The target is an auto-transporter adhesin head GIN domain-containing protein from Flavobacteriaceae.

Target sequence: MKQIYVFLTAALMACTMHAQEDYTDLVQIGDNITIGEPTGSSYQHIDVPRKNFIIKRGGIANISSLNNLTVTVTDINYGENPKITFKRSNNQKFFRVYKTMTASLNGAIASGELRLPKMEGKGSIVR

Starting minibinder sequence: SDRIYVEIRYEDGVEGEVLLSKKGKVAGQLFYRGFVFSKLYRKSELLSEEERRELFRELLRVAREKGISEEVVEDFMELIEKVVNQ

The predicted pose of the binder on its target:
Amino acid sequence: MKQIYVFLTAALMACTMHAQEDYTDLVQIGDNITIGEPTGSSYQHIDVPRKNFIIKRGGIANISSLNNLTVTVTDINYGENPKITFKRSNNQKFFRVYKTMTASLNGAIASGELRLPKMEGKGSIVR
Amino acid sequence: SDRIYVEIRYEDGVEGEVLLSKKGKVAGQLFYRGFVFSKLYRKSELLSEEERRELFRELLRVAREKGISEEVVEDFMELIEKVVNQ
């Protein structure tokens, strides 16, 4: 039975799973988070508006613009599927039209679509 | 604040991040030419030596697909465990 548990743990790192690790203790309102690369051809855990809706509102539908963007957490909805709401840290709009976006927190952290919150004044190690 | 954040950069360009929560959970993420893995630890969920070896083998398999050395994965896992055991 231990091998089954180890397989499930490893599988969570390789694909989207419904029994994800809970990262809610690691994130709080005001945190700065960097958006990473999408899990596949598109983001799976960040709620990206559809391109045609972005364009219809006069926005720029460049989804790759999210990669490496710094965002600030403005709200956390706790529950069985925790969601965070965030804004651009520079207070500009996403795609020139949206003030905030949302993400499924646990999947986003587990997949690297969101990086861990950065803390000022904490050390770096070079090896 | 009450959280501990550690960033590590390896000579070959691998980047790691470790974050300890207020409740004693530790998260680690590893990156090399994109995302490699994310792992969450709790003290109460620490594995036996055999289970740890099996987990290390599985994480190493994933990391090797990206060209990351066994030494780097081992060092990063040790860093996570050191932070967990603070």

All structures here came from models, and the effects on binding were predicted from those modelled interfaces rather than measured.

Step 1 combined the binder changes E7A and E50M. E7 had paired through its backbone with target I125, while E50, on a helix, had no lasting target contact. The modelled interaction got stronger, and this became the working design. A7 kept the pairing and M50 stayed clear of the target, so the contacts did not explain the gain.

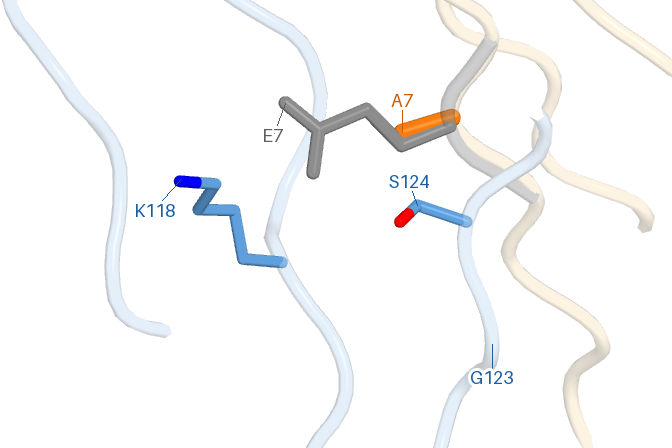
E7A near target K118, G123 and S124, with the old side chain gray, the new one orange and the target blue. Dashes in these pictures mark polar contacts in a single prediction; the text goes by what most predictions agree on, which may be fewer bonds.

Step 2 restored glutamate with A7E and added G28V. A7 had paired with target I125, and G28 had grazed L116. The variant outperformed in silico, and both changes were carried forward. E7 now formed a salt bridge with target K118, while V28 made no steady contact. The bridge may have helped, as may valine's preference for strands.

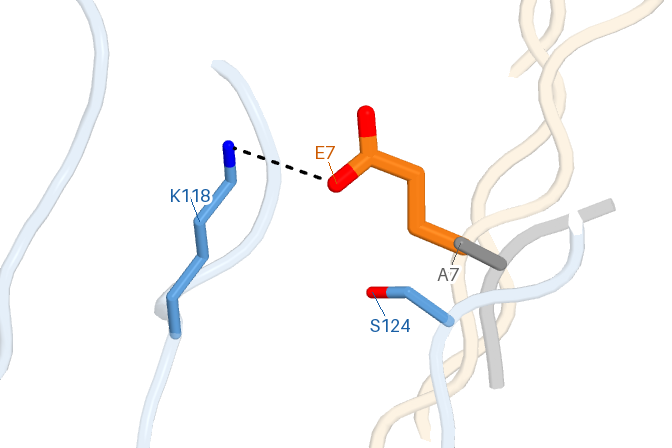
A7E near target K118 and S124.

Step 3 tried V6A and E7Q. V6 had brushed target I125, and E7 had bridged to K118. The pair was predicted to be harmless but no improvement, and was not kept. A6 rested against target G123 and Q7 against S124, perhaps offsetting the lost bridge.

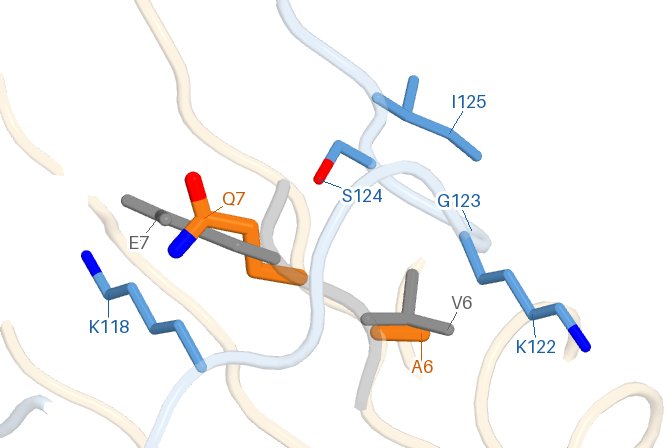
V6A and E7Q near target K118 and K122 through I125.

Step 4 paired E7D with L19Q. E7 had reached target K118, and L19 had lain against L26 and P117. The modelled interaction got much weaker. The shorter D7 lost the bridge, while Q19 hydrogen-bonded to the target's P117 backbone. Placing an amide on this hydrophobic patch was plausibly costly, though neither change was tested alone.

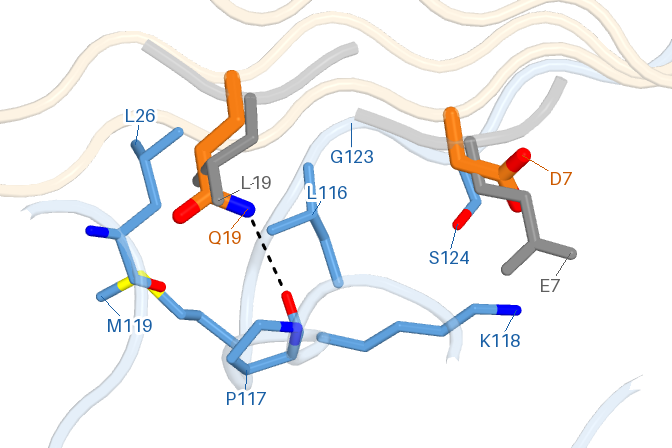
E7D and L19Q near target L26, P117, K118 and S124.

In step 5, E17R replaced a glutamate that had formed a salt bridge with target R115 and touched L116. It was expected to reduce affinity. R17 still touched both residues but brought positive charge close to R115, probably turning attraction into repulsion.

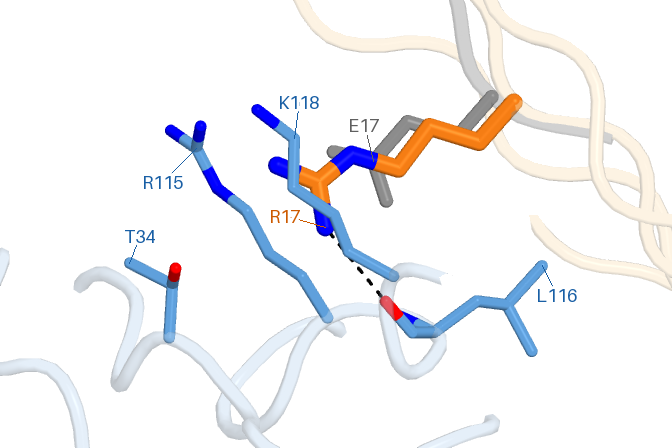
E17R near target R115, L116 and K118.

Step 6 made Y10D, removing a ring that had leaned on target R127. Predicted affinity stayed about level, and the working design kept Y10. D10 made only glancing contact with R127 and no salt bridge, suggesting that the ring had contributed little.

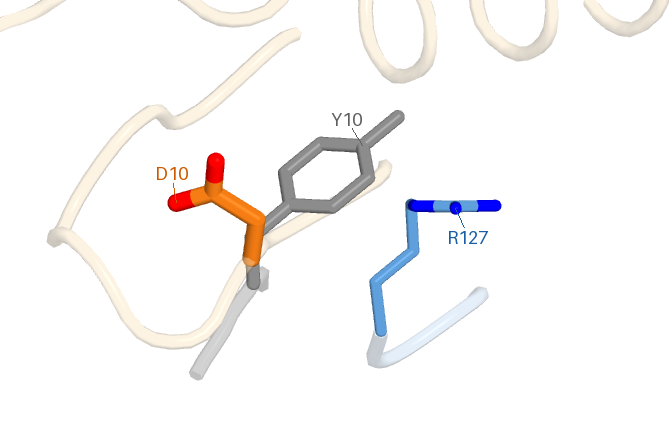
Y10D beside target R127.

Step 7 introduced R3Y. R3 had formed a salt bridge with target D31, hydrogen-bonded to Q28 and the L26 backbone, and rested on M119. The variant underperformed badly in silico. Y3 retained only the M119 contact, so the arginine's charge and hydrogen-bond donors were likely what this site needed.

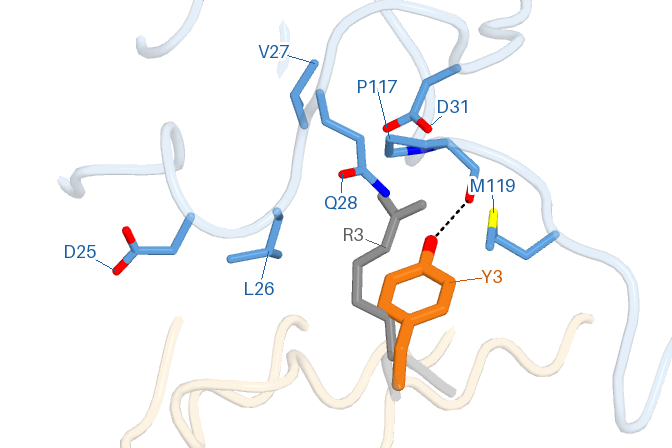
R3Y near target L26, Q28, D31 and M119.

Step 8 joined V6I and A27R. V6 had skimmed target I125, and A27 had sat against L116. Together they were predicted to be very harmful. No reliable bound arrangement emerged, leaving no new contacts to interpret. A long, charged arginine may not have fitted beside the leucine, but V6I could also have contributed.

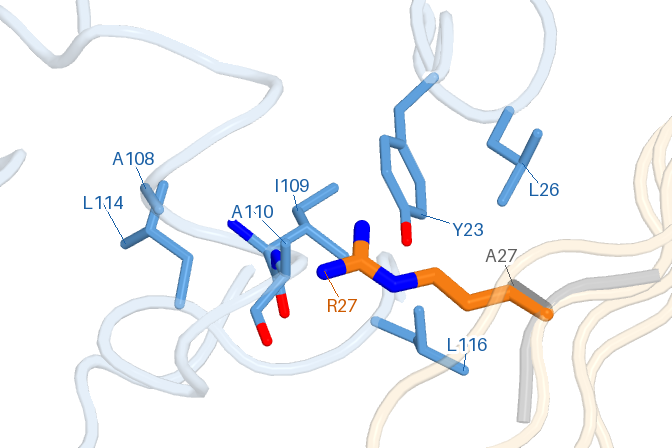
A27R, overlaid on the earlier design's pose, near target Y23, L26, I109 and L116.

Step 9 tested E7R, reversing the charge that had faced target K118. The modelled interaction weakened. R7 preserved the backbone pairing with target I125 but lost the bridge. Since alanine and glutamine had been tolerated here alongside other changes, the added positive charge may have mattered as well as the missing acid.

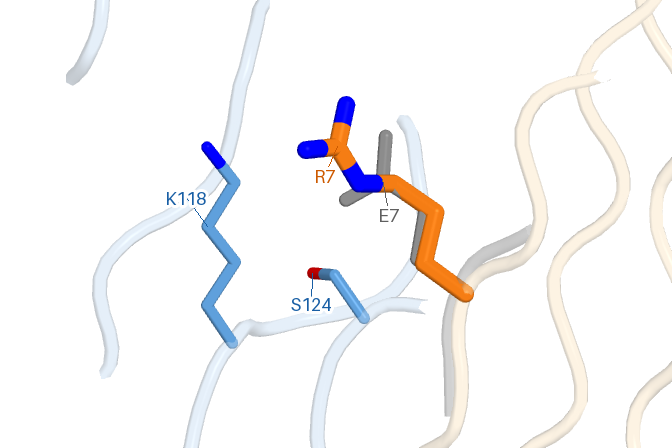
E7R near target K118 and S124.

Step 10 combined R3E with F35I. R3 had engaged target L26, Q28, D31 and M119, while F35 had covered S111 and G112. A drop in affinity was predicted. E3 only grazed its surroundings, and I35 kept S111 alone. An acid could not replace the bridge to D31, a likely cause, although F35I was not isolated.

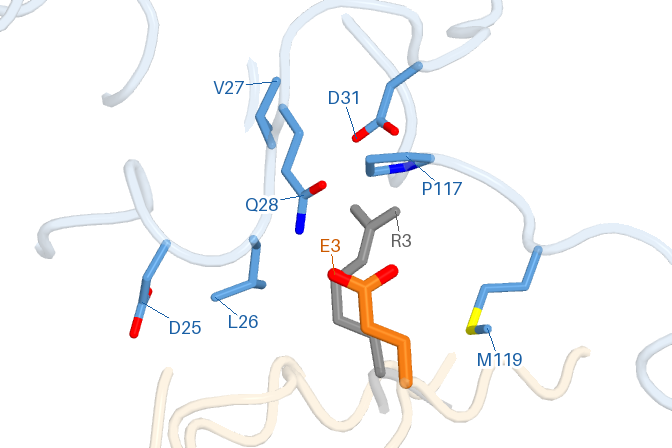
R3E near target D25, L26, Q28, D31 and M119.

Step 11 revisited E17R, together with K25L. E17 had bridged to target R115, while K25 had bridged to D25 and hydrogen-bonded to the D22 backbone. The pair was expected to reduce affinity sharply. R17 sat near the like charges of target R115 and K118, and L25 touched only L26. The loss exceeded that of E17R alone, suggesting that the lysine's polar contacts mattered too.

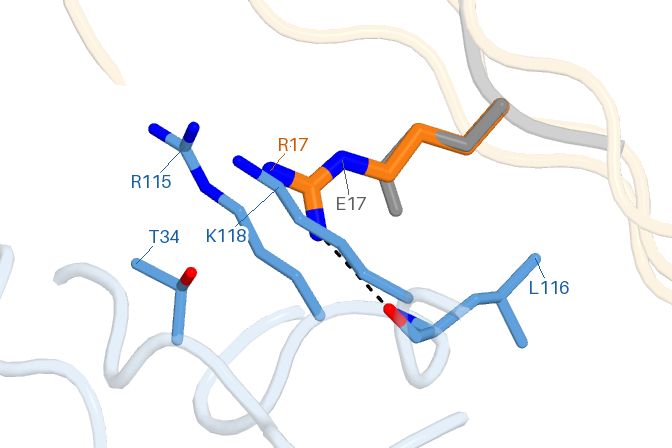
E17R near target R115, L116 and K118.

Step 12 brought R3K and Q29E. R3 had bonded with target L26, Q28 and D31, and Q29 with the backbone of I109, L114 and L116. In silico, the variant fell far short of the working design. K3 kept the L26 and D31 bonds but lost Q28, and E29 lost all its hydrogen bonds. Glutamate lacks glutamine's amide donor, which made Q29E the likelier, though unproven, cause.

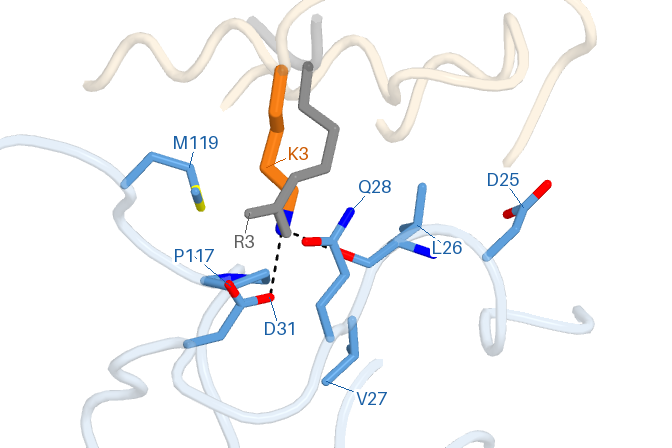
R3K near target L26, Q28, D31 and M119.

Step 13 tried R9Y and S38E. R9 had paired by backbone with target I125 and R127, with its charge near K118. S38 had hydrogen-bonded to the target's I109 backbone and touched A110. The combination was predicted to be harmful. Y9 kept the pairing and met S124, while E38 traded the I109 bond for one with Y23. These reasonable-looking contacts left the loss unexplained.

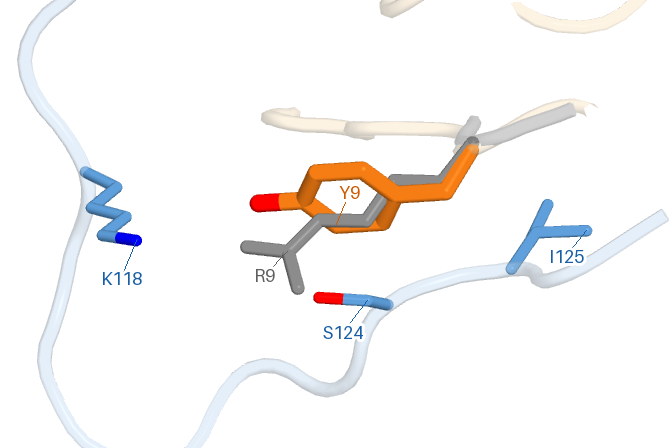
R9Y near target K118, S124 and I125.

In step 14, V6G removed a side chain that had only brushed target I125. The change was expected to enhance affinity and joined the working design. G6 itself still made little contact, but the strand pairing rearranged. Binder Y5 now paired with target G123 and I125, and E7 with I125 and R127, while R9 lost its backbone bonds. Glycine's flexibility may have let the target's C-terminal tail settle into a more favorable register.

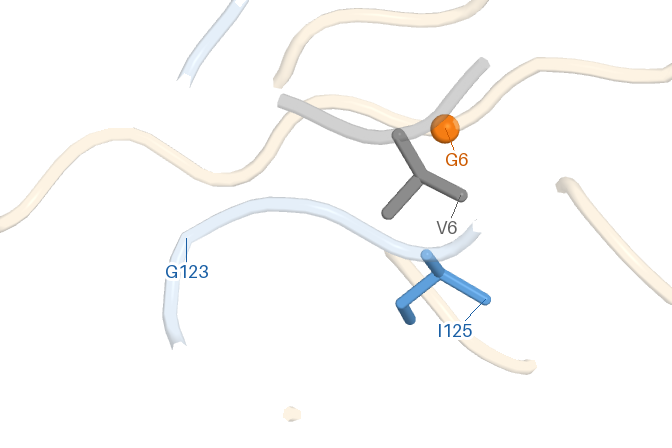
V6G near target G123 and I125.

Step 15 paired I4A with K23F. I4 had lightly touched target G123 and I125, and K23 had rested on D25. The modelled interaction became far weaker. The binder shifted, losing the Y5 pairing with I125 and the E7 pairing with R127. A4 grazed target M119, and F23 stayed on D25. Either less support for the strand or a ring against an acid could have been responsible.

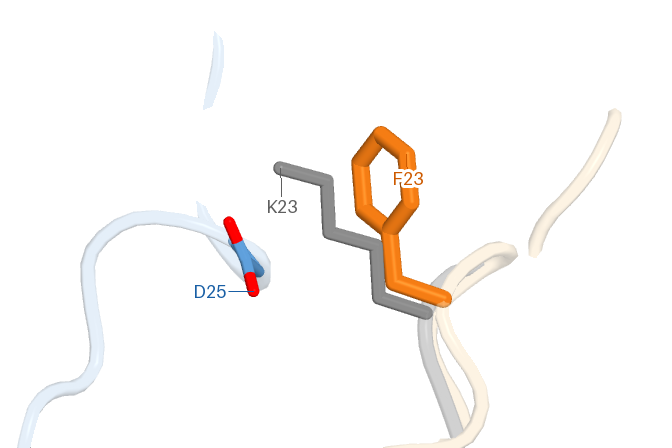
K23F beside target D25.

Step 16 made Y5F and F31E. Y5 had contacted target L116, K118 and M119 besides its backbone pairing, and F31 had lain over G112 and R115. The variant underperformed in silico. F5 lost L116 and paired with S124 instead, while E31 touched R115 without a salt bridge. Binder E17 also lost its bridge to R115. Both the altered pairing and the missing ring at 31 may have contributed.

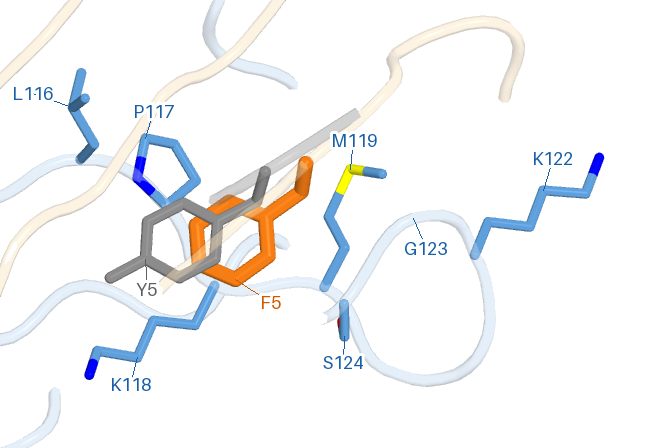
Y5F near target L116, K118, M119, G123 and S124.

Step 17 combined V36S and D75E. V36 had rested on target S111, and D75 had formed a salt bridge with R127. Predicted affinity fell. S36 hydrogen-bonded to the S111 backbone, but E75 scarcely reached R127. The new bond apparently did not repay the lost packing and bridge.

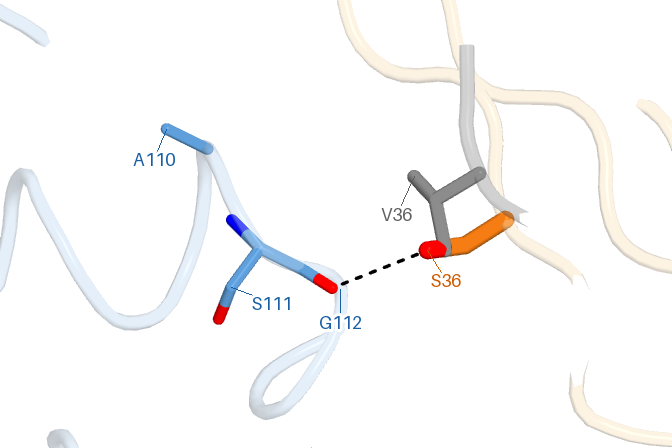
V36S near target A110, S111 and G112.

Step 18 tested S21V and L79Y. S21 had hydrogen-bonded to target D25 and touched L26, while L79 had packed against I125. The pair was predicted to be strongly harmful. V21 kept only L26. Y79 still met I125, but the strand pairing slipped back toward its earlier register. The missing hydroxyl at 21, the bulk at 79, or both could account for this.

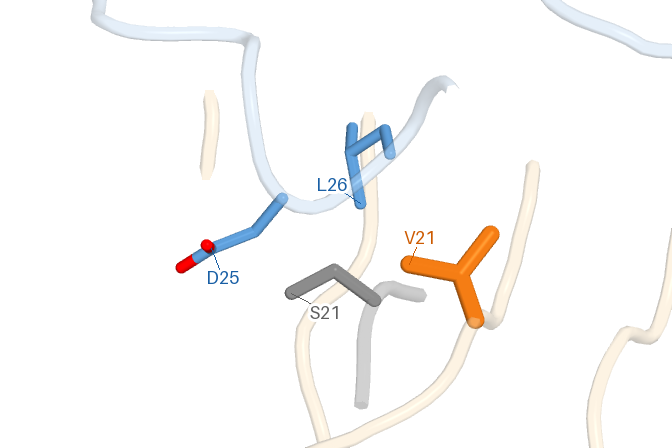
S21V near target D25 and L26.

The best design was the one from step 14, carrying V6G, G28V and E50M. It far outperformed the starting design in silico, with a confidently modelled interface.

Final sequence: SDRIYGEIRYEDGVEGEVLLSKKGKVAVQLFYRGFVFSKLYRKSELLSEMERRELFRELLRVAREKGISEEVVEDFMELIEKVVNQ

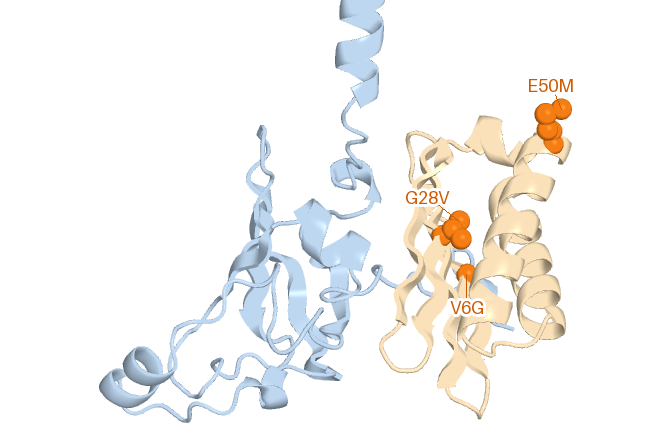
The final complex, with the target pale blue, the binder pale orange and side chains that differ from the start as orange spheres.

Against this target, the predictions favored a binder strand pairing with target G123, I125 and R127 through Y5 and E7, with glycine between them. They also favored matched charges: binder R3 at target D31, K25 at D22 and D25, E17 at R115 and, less strictly, E7 at K118. Tyrosine at 3 and arginine at 7 or 17 were each unfavorable alone, whereas the ring at 10 appeared dispensable.

Less certainly, because they were changed only in pairs, the predictions favored hydrophobic L19 and small A27 on the target's L26 and L116 patch, and L79 against I125. The same held for D75 at target R127 and for the hydrogen-bond donors Q29, facing the I109 backbone, and S21, facing D25. They argued against putting polar or bulky groups on the hydrophobic patch, removing those donors, or disturbing the strand register.